The target is a HEPN AbiJ-N-terminal domain-containing protein from Bradyrhizobium, possibly just one domain of it. The binding site is mostly helical, with some strands and loops, and mixes greasy surfaces with charged ones.

Target sequence: MASRRRNAGEWDASLRSVFEAPCARAGQVNDVYTYDEIPEGLRTQVVHIWGDTIGIPYVTSGPRGTTQKIQSTYQQIAKILRREYRVFTLTETNRDPDEDRHTFDELKLWFLTEGNTDRVLDAIELTARKIERVCSRHDYISPRRNNEELCKDAIAELNIRFKENGVGYQYSDGSIIRVDSQLIHTESVIPALTVLRDPAFERRRAVLDSAS

Starting minibinder: MGLPVSPSMSPAEQERAEVAFVERLFRIFQRYLRRRGRLPEASGPAFVEALRTDPGFLREMDRALR

A model of the two together, with the target as the first chain:
């Protein structure tokens, strides 16, 4: 799968260089990031990353039990989200959330259509954590010689796709973070330092500690 | 908790350490808002305002720095 994909070879070192350069093409994007939506194109790219790493049930080939392992991974993700959002299913179309075979379709449909940006980011964060965990197992879905490289490449692609789409988030150290352009450096760092240097700041923190 | 600088640092080293500390606090602020479903609101100006006026953020900052 990955080796036949010319995209994977081109996605390797040369694609990374090319995509880093295209941010200059989107220079207006570098000056103005969006934070309040995740565009459909980016969501589609994220689902492709899921397929390349976690897998797609009944599509990704592998040793016996591969489909069940793929479905179980998506079920674990969906269960966390359903519990967090206090729902039994993420979409109204999944009539049996306890049955693994429907969960990928439920999660994918929900992810592609969810309007709450924080919830979309939850899914990206959780799946990225799963991708890192899955790729550390040598005998799993992608029996490539270097699963650690697959994981690093997938995370690198995720972050490139955020930048490419002008969306001001990044996955770092198990979490989605908001990244501002140079604006945070010039308009917020100095005011923040001014607050931190003010002796009143330490006194206010001390009052809060004693009040607790 | 003061800024992470020492007299042995050059002015450039002090600036880099201070900027890095501010960036670390900004990430704590992002996490604080993310847990509240408000990550899109985590702008630089909102961060500075929270440093001045948000006791919940200050408590979270102290917890995260320990």
């Amino acid at each position: 799968m990955a080796s036949r994909r010319r995209n994977a070879g081109e996605w390797d070192a040369s694609l990374r260089s090319v995509f880093e350069a295209p941010c200059a093409r989107a220079g207006q994007v570098n000056d103005v990031y969006t934070y309040d939506e995740i565009p459909e194109g980016l969501r589609t790219q994220v689902v492709h990353i899921w397929g390349d790493t976690i897998g797609i049930p009944y599509v990704t080939s592998g040793p016996r039990g591969t489909t069940q392992k793929i479905q179980s991974t998506y079920q674990q993700i969906a269960k966390i989200l359903r519990r967090e959002y206090r729902v039994f299913t993420l979409t109204e179309t999944n009539r049996d959330p306890d049955e693994d075979r429907h969960t990928f379709d439920e999660l994918k449909l929900w992810f592609l259509t969810e309007g709450n940006t924080d919830r979309v980011l939850d899914a990206i964060e959780l799946t990225a954590r799963k991708i890192e965990r899955v790729c550390s197992r040598h005998d799993y879905i992608s029996p490539r010689r270097n699963n650690e490289e697959l994981c690093k490449d997938a995370i690198a692609e995720l972050n490139i796709r955020f930048k490419e789409n002008g969306v001001g988030y990044q996955y770092s150290d198990g979490s989605i973070i908001r990244v501002d352009s140079q604006l945070i450096h010039t308009e917020s760092v100095i005011p923040a330092l001014t607050v931190l240097r003010d002796p009143a700041f330490e006194r206010r923190r001390a009052v809060l500690d004693s009040a607790s | 908790m003061g800024l992470p600088v020492s007299p042995s640092m050059s002015p450039a080293e002090q600036e880099r350490a201070e900027v890095a500390f501010v960036e670390r606090l900004f990430r704590i602020f992002q996490r604080y808002l993310r847990r509240r479903g408000r990550l899109p609101e985590a702008s630089g100006p909102a961060f500075v305002e929270a440093l001045r006026t948000d006791p919940g953020f200050l408590r979270e900052m102290d917890r995260a720095l320990r």

The binder has 66 residues, so any higher residue number belongs to the target, and lower numbers are the binder's unless stated. All structures and binding changes here are computed predictions, not observations. Each round mutates the best design so far and is compared with it.

Does R34→Q/F47→E/M61→R make the binder bind the target better?

Prediction: No, it binds far worse. Originally, R34 in helix 1 forms salt bridges with D118, D122 and E125, F47 in helix 2 rests on A192, and M61 in helix 3 meets F201 and R205. The variant cannot be placed reliably. Removing a paired charge and charging two greasy positions could each hurt. The starting design stays.

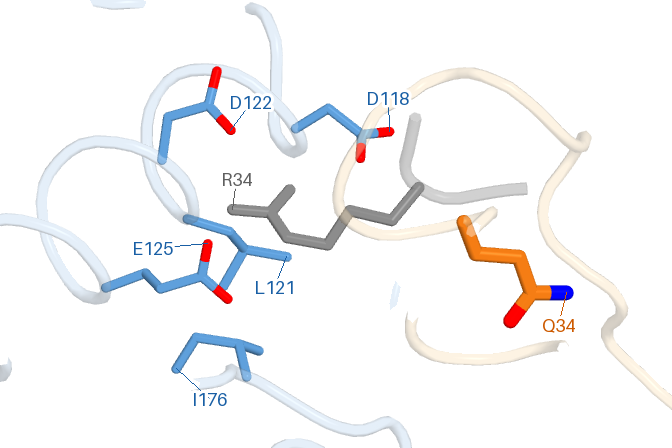
R34→Q overlaid on the earlier pose near D118, D122 and E125, with the old side chain gray, the new one orange and target residues blue. The close-ups each come from a single predicted structure, whose polar contacts are dashed; a bond that most other predictions lack is treated as absent in the text.

Would E23→P make this binder better or worse?

Prediction: Neither. E23 in helix 1 has no lasting contact, and proline only grazes H185. E15 gains a salt bridge with R197, while M1, V19 and F21 lose contacts. Proline often disrupts helices but seems tolerated here. The mutation is not kept.

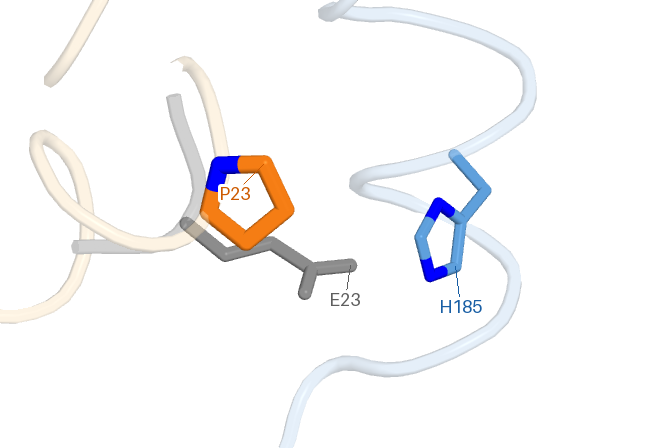
E23→P beside target H185.

Would E18→S/F26→W/A42→G improve the binder?

Prediction: Probably not; it looks worse. In helix 1, serine gives up E18's salt bridge with R197, and tryptophan leans on S181 and H185 where F26 met I184. In the following loop, glycine loses A42's backbone hydrogen bond to R178. Any of these may contribute, and none is kept.

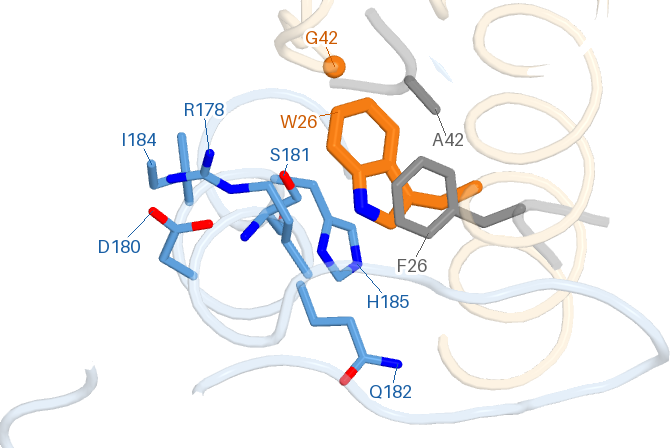
F26→W and A42→G near target R178, S181, I184 and H185.

Is R34→M a gain, a loss or a wash?

Prediction: A loss. Methionine is long but uncharged, and it keeps neither arginine's salt bridges nor its hydrogen bonds to the backbone of D118 and L121. The binder settles in a different position. This single mutation suggests that the acidic patch needs a positive partner, and R34 stays.

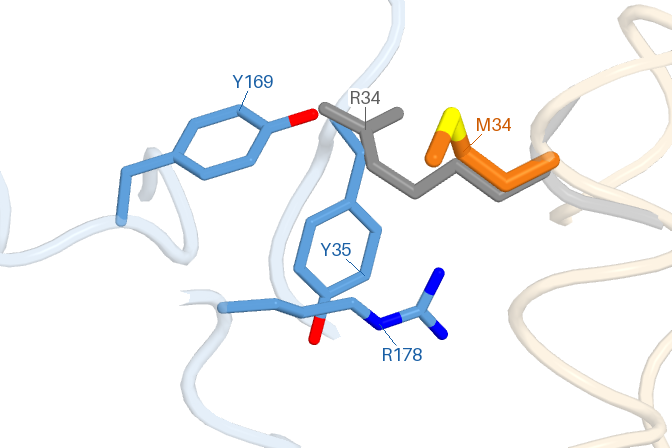
R34→M with target Y35, Y169 and R178, the old binder overlaid on the new pose.

What is the expected effect of G37→H on binding?

Prediction: It is expected to diminish binding. G37, in the loop after helix 1, only brushes D118, yet the histidine variant has no dependable bound structure. The contacts do not explain this; the loop may need glycine's small size or backbone freedom. G37 stays.

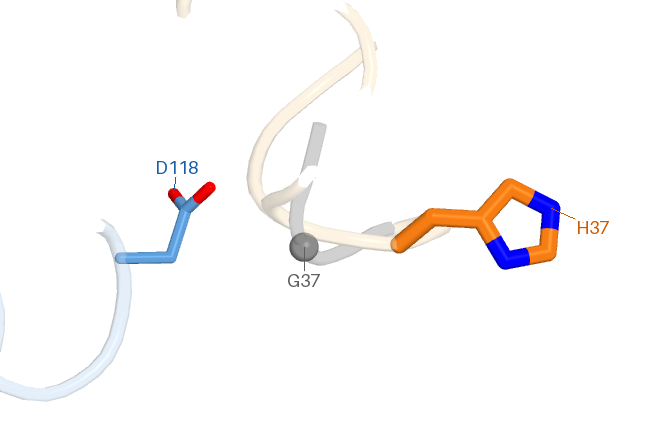
G37→H near target D118, overlaid on the earlier pose.

Does M1→W/E23→P/L39→F make the binder bind better?

Prediction: Yes, binding goes up. In the loop, L39 touches Y169 and hydrogen-bonds to D118 through its backbone. F39 keeps both, spreads over I176, I177 and R178, and adds a backbone hydrogen bond to R178. At the N-terminus, W1 keeps M1's contact with R205 and reaches F201, while P23 stays clear of the target.

Since E23→P alone changes little, the aromatic rings probably help by covering more greasy surface, though neither is tested separately. All three mutations carry forward.

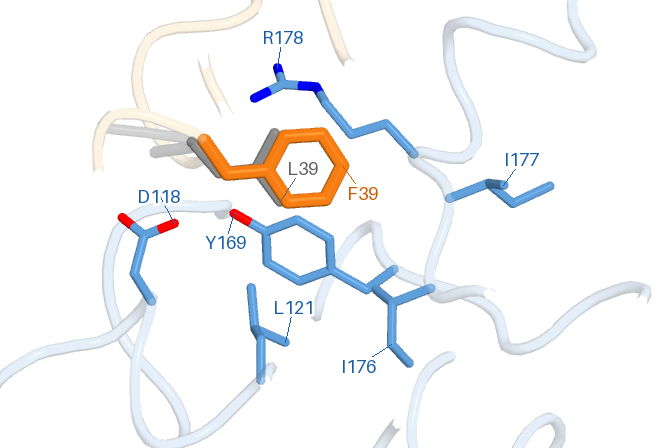
L39→F among target D118, Y169, I176, I177 and R178.

Would E18→A/F26→Y/R38→E make this binder better or worse?

Prediction: Much worse. Alanine still touches L193 but cannot pair with R197. Y26 gains a hydrogen bond to D180, while Q30 loses its own. In the loop, R38's backbone bond to D118 disappears, possibly because glutamate is repelled by that acidic patch. The blame cannot be divided, and the round 6 design stays.

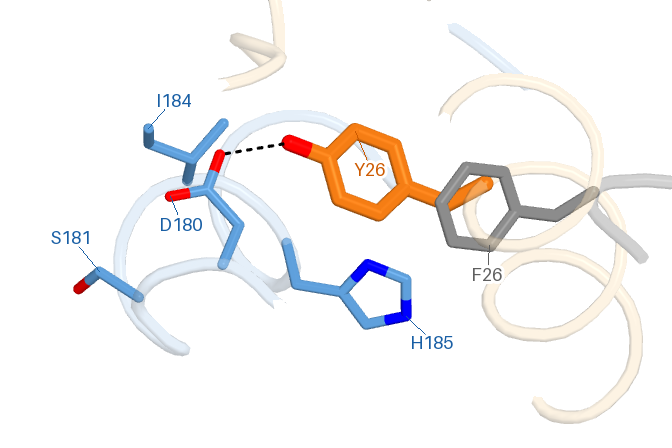
F26→Y near target D180, S181, I184 and H185.

Would Q30→L/F47→Y/L58→N improve the binder?

Prediction: Probably not; it looks far worse, and no reliable complex emerges. Leucine cannot make Q30's hydrogen bond to D180. The other mutations add polar groups where F47 meets A192 and where L58, in helix 3, meets F201 and L208. Each is a plausible mismatch, and all are dropped.

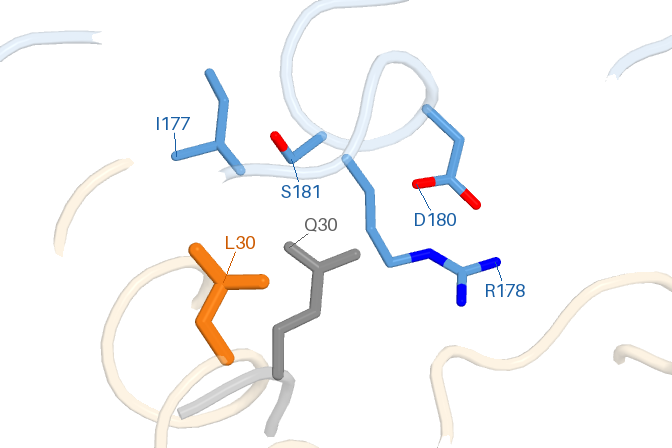
Q30→L near target R178, D180 and S181, overlaid on the earlier pose.

Is R38→I a gain, a loss or a wash?

Prediction: A large loss. Position 38 loses its backbone bond to D118, the binder moves, and the Q30–D180 and R34–D122 links break. A residue that binds through its backbone can still depend on its side chain: branched isoleucine may distort the loop, or the positive charge may be missed. R38 stays.

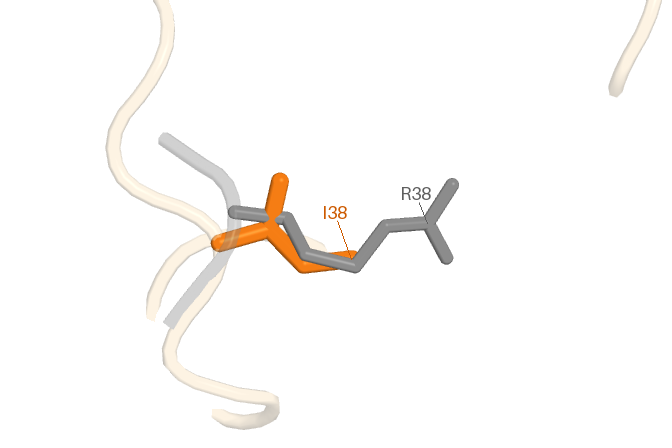
R38→I, with the old binder overlaid on the new pose and no target residue close enough to draw.

What is the expected effect of L25→F on binding?

Prediction: It is expected to diminish binding greatly. L25 in helix 1 sits against L196, and with phenylalanine the binder's placement becomes uncertain. Both side chains are greasy, so the ring is probably too bulky or the wrong shape. Leucine stays.

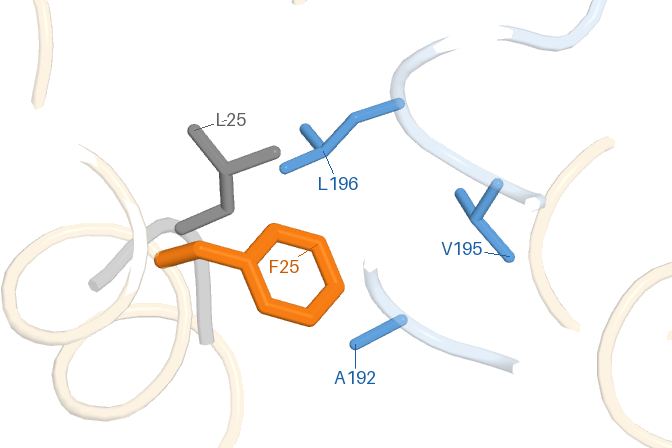
L25→F near target A192, V195 and L196.

Does Q30→N make the binder bind better?

Prediction: No, it binds far worse. From helix 1, Q30 lies against R178 and S181 and hydrogen-bonds to D180. Asparagine has the same amide on a chain one carbon shorter and holds none of these contacts. F39's backbone bonds also go. Reach appears to matter as much as chemistry, so glutamine stays.

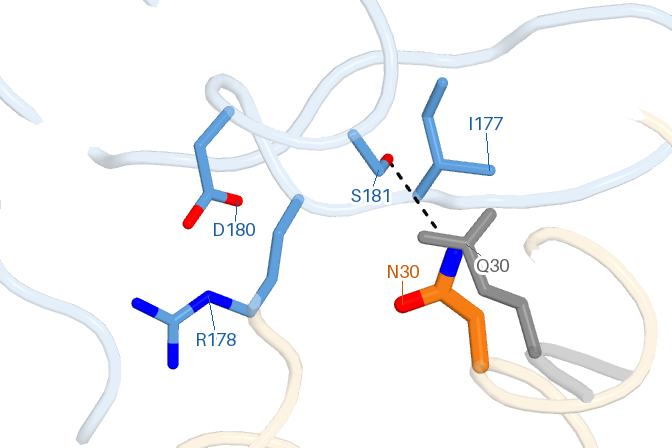
Q30→N near target I177, R178, D180 and S181.

Would V19→G/E41→F/V48→P make this binder better or worse?

Prediction: Much worse. V19 and E41 only skim L193 and R178, respectively, but V48 in helix 2 nestles against S188, P191 and A192. The variant has no trustworthy placement. Glycine and proline may weaken their helices, although the cause is not isolated. Nothing is kept.

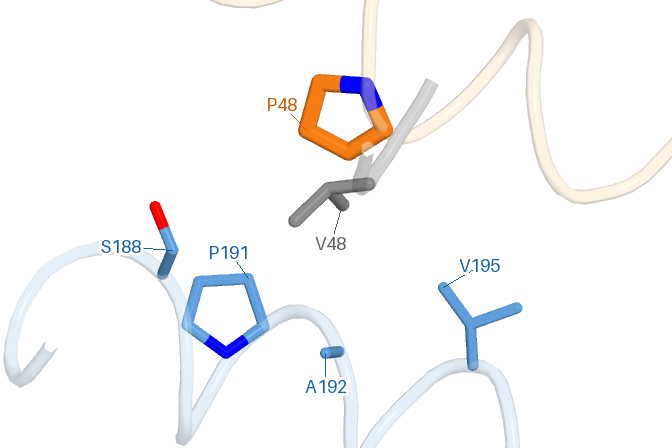
V48→P near target S188, P191 and A192, overlaid on the earlier pose.

Would E18→Y/G37→Y/F39→W improve the binder?

Prediction: Probably not; it looks far worse, with no convincing bound arrangement. The mutations remove the charge that pairs with R197, replace the loop glycine again, and enlarge the ring beside Y169. Given round 5, losing G37 could be part of the trouble, so tryptophan at 39 cannot be judged alone. All are discarded.

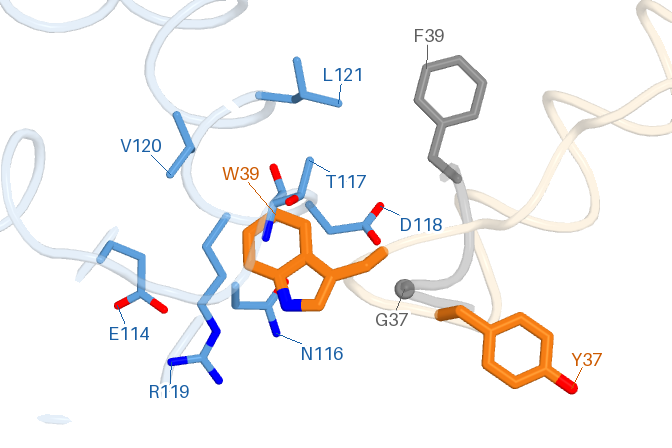
F39→W and G37→Y near target T117, D118 and L121, overlaid on the earlier pose.

Is P40→A a gain, a loss or a wash?

Prediction: A gain. In the loop, P40 touches T117 and hydrogen-bonds to R178 through its backbone. Alanine keeps that bond and lies against the target's Y35 and D36 instead. Removing proline's rigid ring may let the loop seat more comfortably. A40 joins the best design so far.

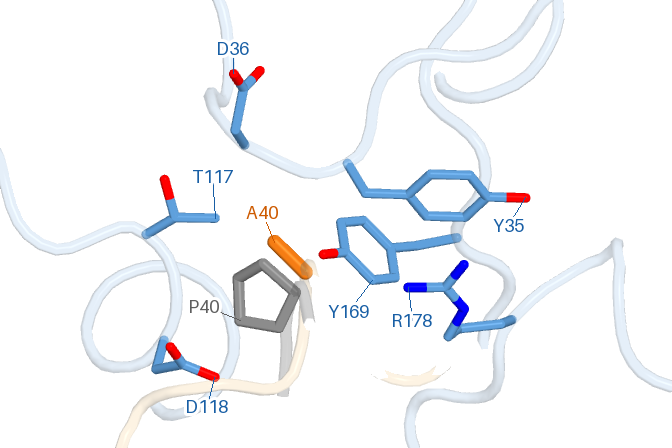
P40→A among target Y35, D36, T117 and R178.

What is the expected effect of S43→N on binding?

Prediction: It is expected to enhance binding. S43, in the same loop, lightly brushes R178, D180 and I184, and asparagine likewise only brushes R178 and D180. Elsewhere, R27 comes to rest on S181. The contacts do not clearly explain the gain, which may be indirect. N43 carries forward.

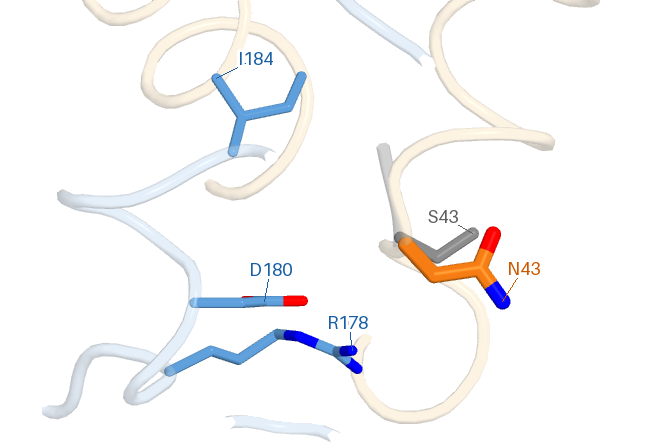
S43→N near target R178, D180 and I184.

Does R38→V/F39→I/A40→G make the binder bind better?

Prediction: No, it binds far worse. All three loop positions let go of the target, losing the backbone bonds to D118 and R178 and the ring's contacts around Y169, and the binder is displaced. Two branched side chains followed by flexible glycine probably reshape the loop. The round 15 design stays.

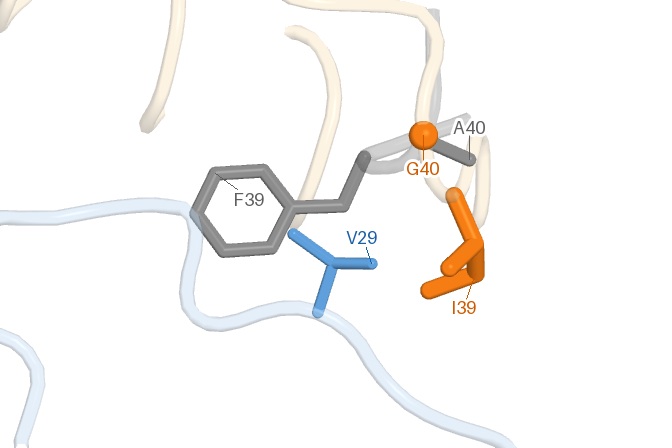
F39→I and A40→G with target V29, the old binder overlaid on the new pose.

Would R34→Y/F39→V/F47→H make this binder better or worse?

Prediction: Much worse, with no credible complex. Tyrosine cannot replace R34's salt bridges with D118 and D122, valine offers far less surface than F39, and histidine is more polar than F47, which now touches I184 and A192. These likely costs cannot be separated, and none of the mutations is kept.

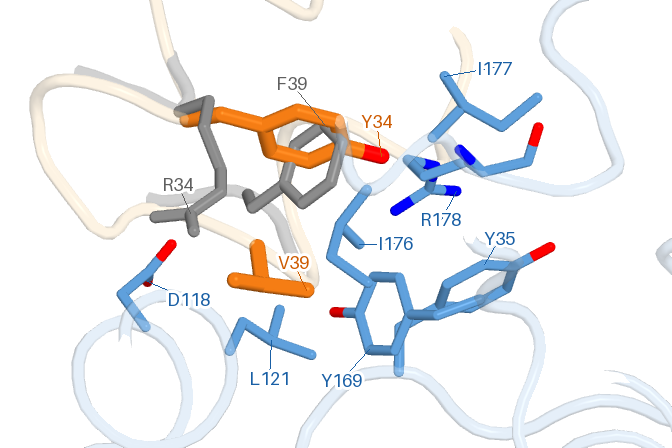
F39→V and R34→Y near target D118, Y169 and R178, overlaid on the earlier pose.

The overall best is the round 15 design, carrying M1→W/E23→P/L39→F/P40→A/S43→N. It is predicted to bind far better than the starting design, and its interface is modelled with confidence.

Final sequence: WGLPVSPSMSPAEQERAEVAFVPRLFRIFQRYLRRRGRFAEANGPAFVEALRTDPGFLREMDRALR

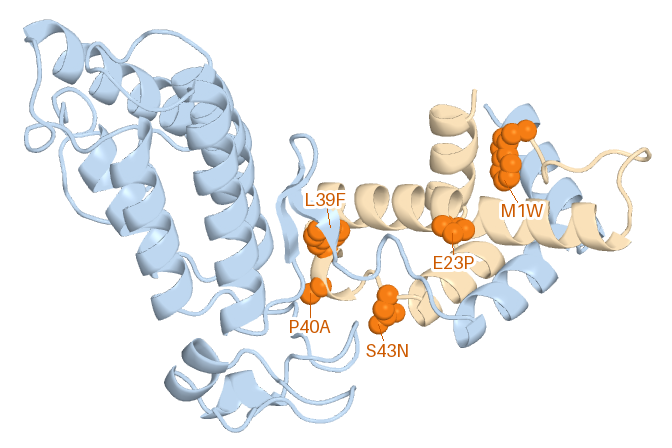
The final complex, with the target pale blue, the binder pale orange and side chains that differ from the start as orange spheres.

For this target, the predictions favor a loop that fits closely along D118 and R178 through backbone hydrogen bonds. That loop does best with glycine at 37, arginine at 38, phenylalanine at 39 over Y169, I176 and I177, alanine at 40 and asparagine at 43, though F39's benefit is never isolated. Helix 1 needs arginine at 34 for the acidic patch, glutamine at 30 to reach D180, and leucine at 25 against L196.

The favored design also covers the target's greasy helical surface with V22, F47, V48, L51, L58 and W1, and pairs E15 and E18 with R197 and D62 with R205. These rest on contacts or combined mutations, so they are less certain.

The predictions most clearly disfavor removing the charge at 34, shortening 30, putting an aromatic ring at 25 or 37, and placing isoleucine at 38. More tentatively, they warn against polar side chains at 47, 58 and 61, and against smaller, branched ones at 39.